A binder for the PepSY domain-containing protein of Pseudoalteromonas faces a chemically mixed site. Its strands place lysine and arginine beside leucine and isoleucine, so a partner must cover nonpolar surface while accommodating charges that are costly to remove from water.

Target sequence: MRLSVCLFLLGLFLTSNSALSAEKPTEQTITKKQAVELALASYAGRTLKITEQGDNFIVRILQSNGRIVDLKVNKMTGEVKKD

Starting minibinder, 90 residues: SKKKEKIEKILLMIPNLVKVIAGDDDDEEDDDDDDWYIKDVVKYLAKKAEKIGLDKPAKKLKKAAGKKKKEIKDALKDVVDDLKEAKKNS

Every structure here is computed, and every outcome comes from comparing predicted interfaces rather than from measurement.

## Candidate 1: V20M/V41H

V20M in binder helix 1 and V41H in helix 2 alter the starting design, which has no reliable placement on the target. Together they render the binder less sticky in prediction. Its placement remains uncertain, so contacts offer no explanation.

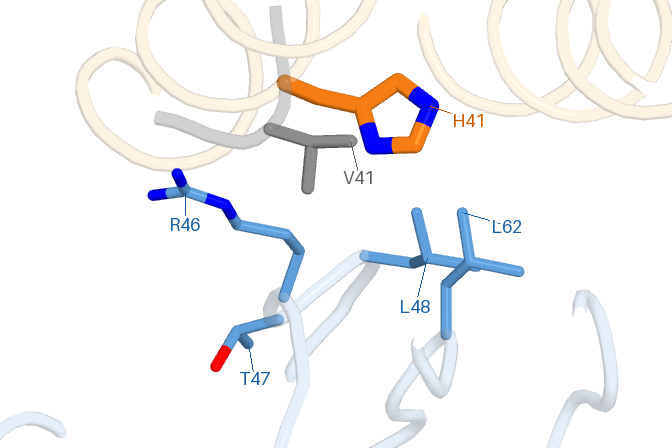
V41H, with the old side chain gray, the new one orange, and target R46, T47, L48 and L62 blue. Each close-up shows one of several predicted models, with close polar atoms joined by dashes; a bond that most other predictions lack is treated as absent in the text.

## Candidate 2: D24W/V41Q

D24W exchanges a helix 1 acid for an indole, and V41Q introduces an amide; neither original has defined partners. The predicted change in binding is a decrease. No dependable complex emerges to reveal why.

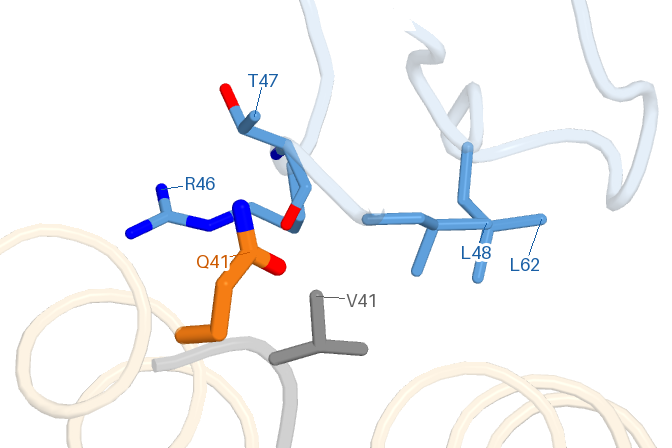
V41Q with target R46, T47, L48 and L62.

## Candidate 3: N16W

N16W replaces a small helix 1 amide, its contacts unknown, with a bulky aromatic group. The expected affinity trails the parent's. The binder again docks too uncertainly to suggest a cause.

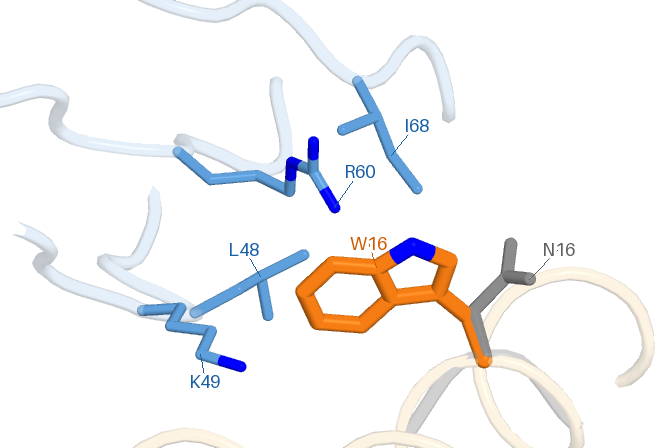
N16W, the old binder overlaid on the new pose, with target L48, K49, R60 and I68.

## Candidate 4: M13Y/Y37E

M13Y adds a ring to helix 1, while Y37E trades one in helix 2 for an acid, both at positions without established contacts. Modelled binding suffers. The arrangement stays unresolved, and the starting design remains the parent.

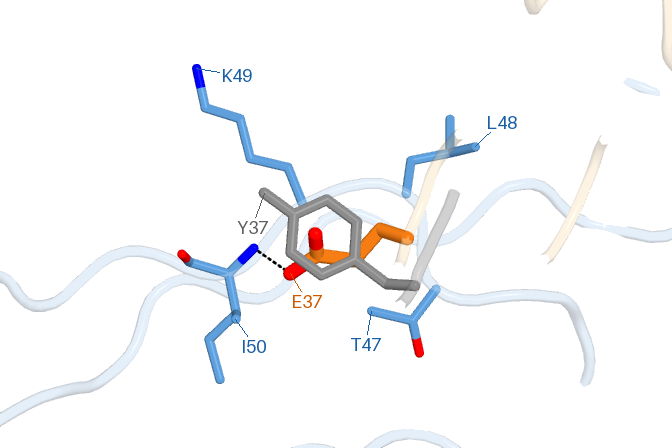
Y37E with target T47, L48, K49 and I50.

## Candidate 5: G23E/V41N

G23E/V41N puts an acid and a short amide in place of glycine and valine, whose partners are undefined. The binder is predicted to become stickier, and this candidate becomes the parent. In a now credible complex, binder E23 forms a salt bridge with target K49, while binder N41 hydrogen-bonds to target R46 and the T47 backbone. Each helix plausibly gains an anchor, though their contributions cannot be separated.

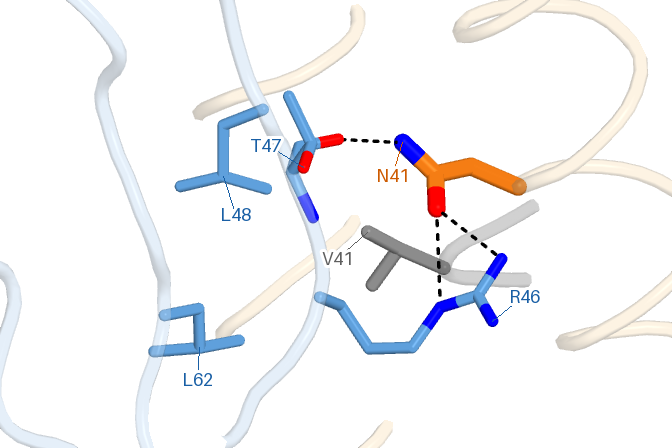
V41N with target R46, T47, L48 and L62.

## Candidate 6: V20Y/Y37Q

V20Y/Y37Q changes two residues resting against target L48 and K49, with the tyrosine also reaching I50. Computed binding decreases. The binder loses its defined placement, perhaps through crowding at position 20, loss of the ring at 37, or both.

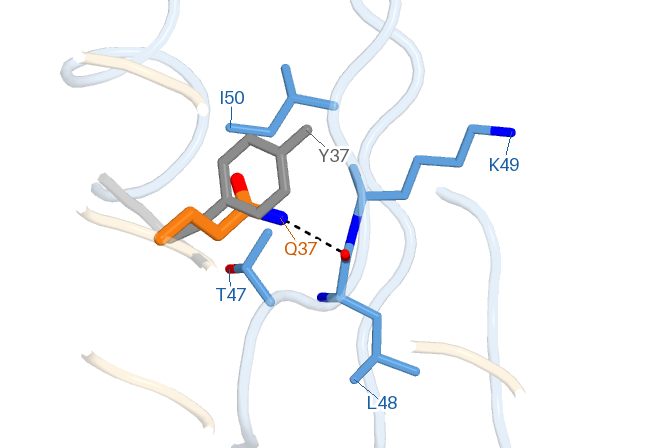
Y37Q with target T47, L48, K49 and I50.

## Candidate 7: E23W/W36Q

E23W/W36Q removes the acid paired with target K49 and the indole covering target K33, V36 and I50. Predicted affinity falls short of the parent's. Binder W23 lies against target R60, Q36 finds no lasting partner, and binder D24 takes over the bridge to K49. Binder D34 loses its bridge to target K32, and binder Y37 leaves target L48 and K49; these losses may outweigh the gains.

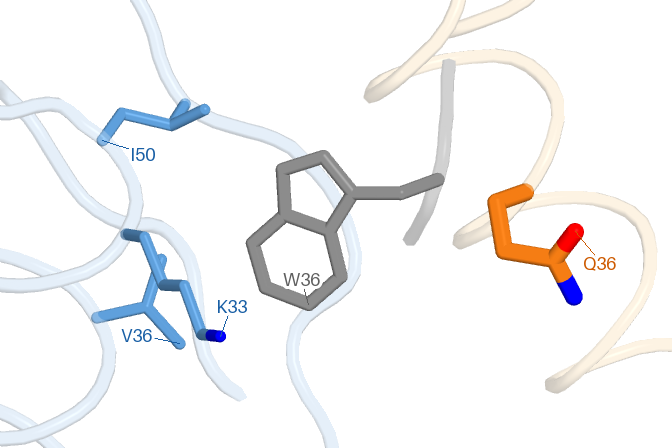
W36Q with target K33, V36 and I50.

## Candidate 8: Y44Q

Y44Q replaces a helix 2 ring that leans on target R46. Binding is expected to suffer. The complex becomes uncertain, suggesting that a broad aromatic face supports the arginine in a way a flexible amide cannot.

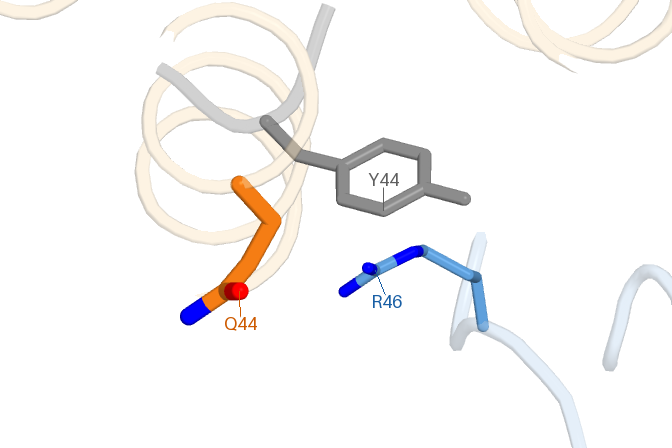
Y44Q with target R46.

## Candidate 9: W36Y

W36Y shrinks the aromatic group touching target K33, V36 and I50. It renders the modelled binder stickier and is carried forward. Y36 itself holds no persistent contact, but binder Y37 reaches target V36, and binder D33 replaces D34 in bridging to target K32. Binder N16 and Y37 both leave target L48. The benefit may come from letting neighbouring residues resettle.

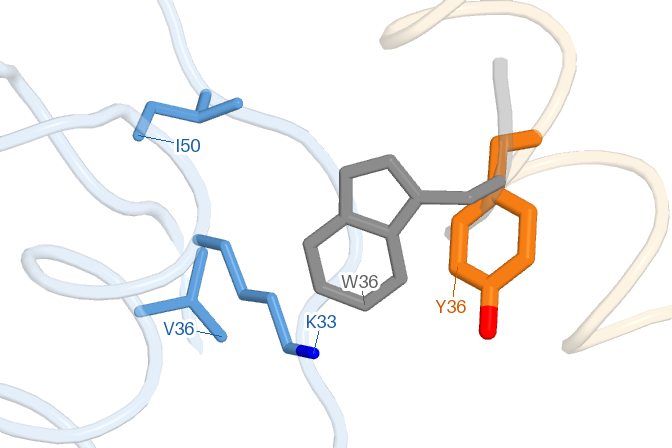
W36Y with target K33, V36 and I50.

## Candidate 10: Y37T/Y44D

Y37T removes the ring against target V36, T47 and I50, and Y44D the ring against target R46. The predicted change is a large decrease in binding. No reliable docking survives, probably because helix 2 gives up two broad packing surfaces, which an acid near the arginine does not make up for.

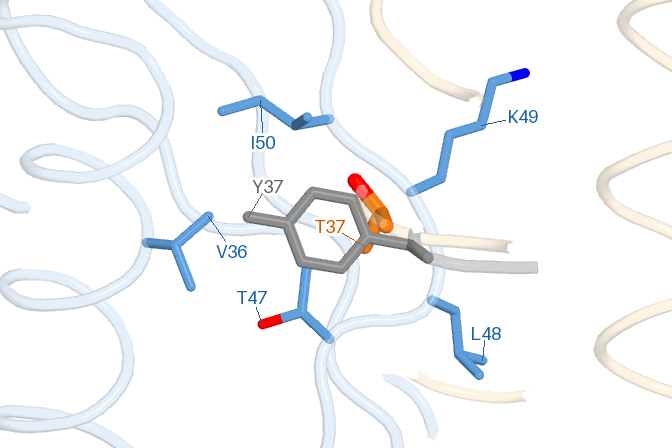
Y37T with target V36, T47, L48, K49 and I50.

## Candidate 11: D34N/L45I

In helix 2, D34N neutralizes an acid that grazes target K49 and I50, and L45I reshapes a residue without a regular target partner. Computed affinity exceeds the parent's, and both substitutions are kept. Binder N34 settles against K49 and I50 and hydrogen-bonds to the I50 backbone, while binder N16 gains a bond to the target G66 backbone. Binder I45 stays unengaged. Asparagine can donate a hydrogen bond where aspartate cannot, a plausible explanation, although L45I may also contribute.

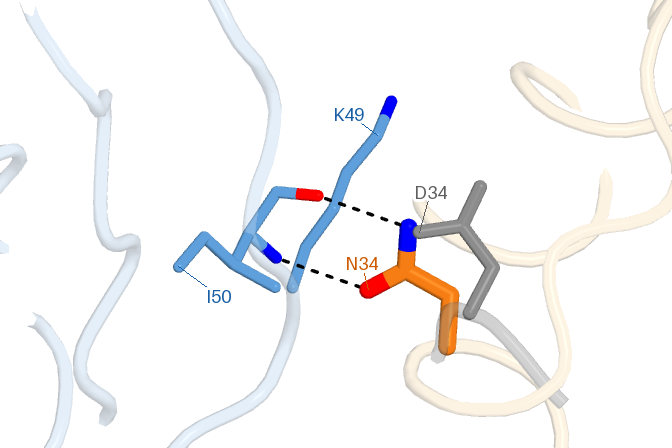
D34N with target K49 and I50.

## Candidate 12: M13D

M13D puts a short acid where methionine meets target L62. Predicted binding is essentially unaffected, and the parent stands. Binder D13 still touches L62, although binder L12 loses target G66. This contact apparently does not require a long nonpolar chain.

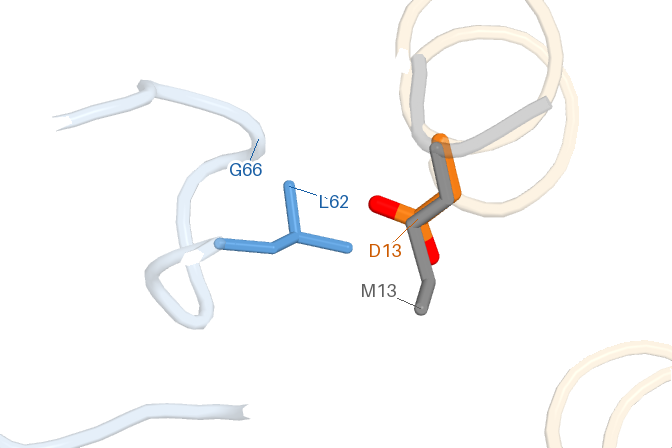
M13D with target L62 and G66.

## Candidate 13: N41E

N41E replaces the amide bonded to target R46 and the T47 backbone with a longer acid. The binder is predicted to be less sticky. E41 bridges to R46 and packs against it and target L48, but the backbone bond disappears. Binder M13 also leaves target L62, amid other shifts. Charge pairing seems a poor exchange for a short amide that fits the strand.

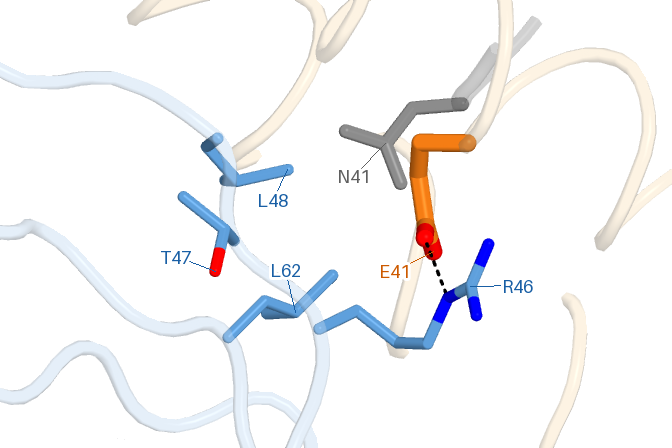
N41E with target R46, T47, L48 and L62.

## Candidate 14: V20F/E23L

V20F enlarges the valine against target L48 and K49, and E23L removes the acid now bridging target K49 and R60. Modelled binding decreases sharply. F20 keeps the valine's partners and adds R60, but L23 has none. Hydrogen bonds from binder N34 to target I50 and from binder N41 to target R46 also vanish. Unpaired positive charges and displacement by the ring are both possible causes.

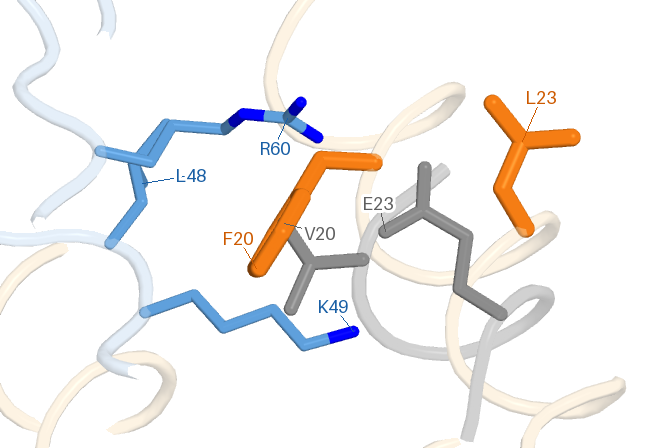
V20F/E23L with target L48, K49 and R60.

## Candidate 15: Y37S

Y37S keeps a hydroxyl but deletes the ring now resting on target T47. Expected affinity trails the parent's. S37 makes no sustained contact, and binder Y36 takes up T47. Binder N34 loses its packing on target K49 and its backbone bond, and binder D40 its bridge to target R46, suggesting that the ring helps seat the whole helix.

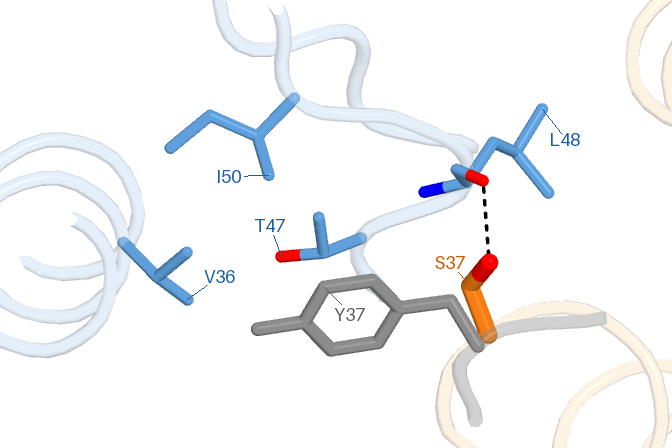
Y37S with target V36, T47, L48 and I50.

## Candidate 16: P15K

P15K replaces a helix 1 proline that has no consistent contact with the target. Predicted binding improves greatly, and the substitution is retained. K15 is equally unengaged, but binder L12 gains target R67 and binder Y37 regains target L48. Proline lacks the backbone NH needed for helical hydrogen bonding, so its removal probably allows a more regular, better-fitting helix.

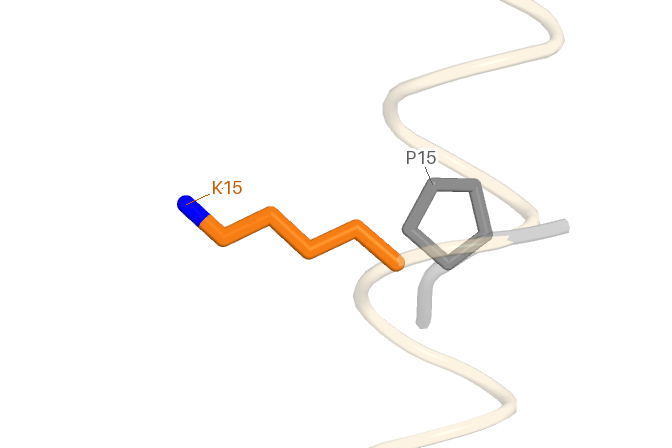
P15K, with no target residue near enough to be drawn.

## Candidate 17: Y44F

Y44F removes only the hydroxyl from the ring against target R46. In prediction the binder is about as sticky as before, and the parent keeps tyrosine. F44 preserves the contact, implying that the ring is what matters here.

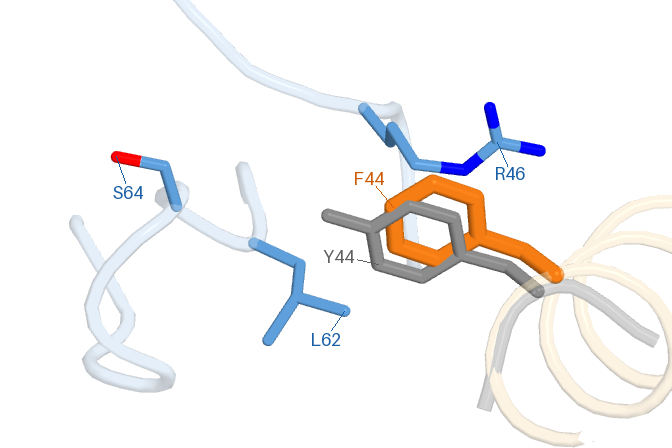
Y44F with target R46, L62 and S64.

## What the target asks of a binder

The best design is candidate 16, carrying P15K/G23E/D34N/W36Y/V41N/L45I. Its interface is confidently modelled, and it is predicted to bind far better than the starting design.

Final sequence: SKKKEKIEKILLMIKNLVKVIAEDDDDEEDDDDNDYYIKDNVKYIAKKAEKIGLDKPAKKLKKAAGKKKKEIKDALKDVVDDLKEAKKNS

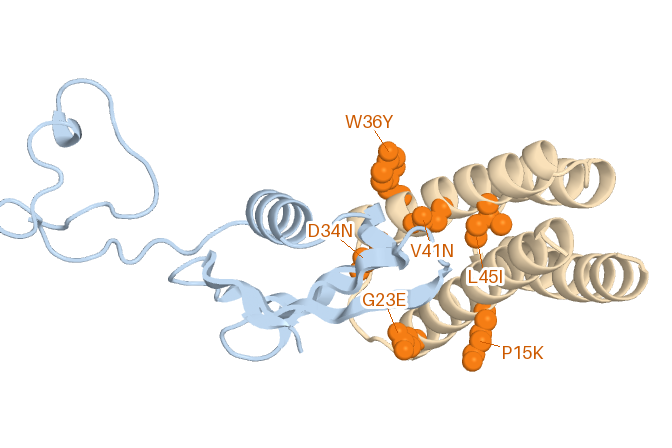
The final complex, with the target pale blue, the binder pale orange, and side chains that differ from the start as orange spheres.

Along binder helix 1, the predictions favor an acid at 23 to pair with target K49 and R60, beside a compact valine at 20 over target L48 and K49, although both preferences rest on double substitutions. Binder N16 bonds to the target G66 backbone, position 13 tolerates methionine or aspartate, and position 15 does much better with helix-compatible lysine than with proline.

Along helix 2, they favor short amides at 41 and probably 34, which bond to the backbone of target T47 and I50 respectively. They also favor aromatic rings at 37, over target T47 and L48, and at 44, against target R46, which binder D40 engages as well. Tyrosine suits position 36 better than tryptophan.

The predictions argue against replacing the rings at 37 and 44 with smaller polar groups, putting bulky hydrophobic residues at 16, 20 or 23, and giving up the backbone hydrogen bond at 41 for a salt bridge.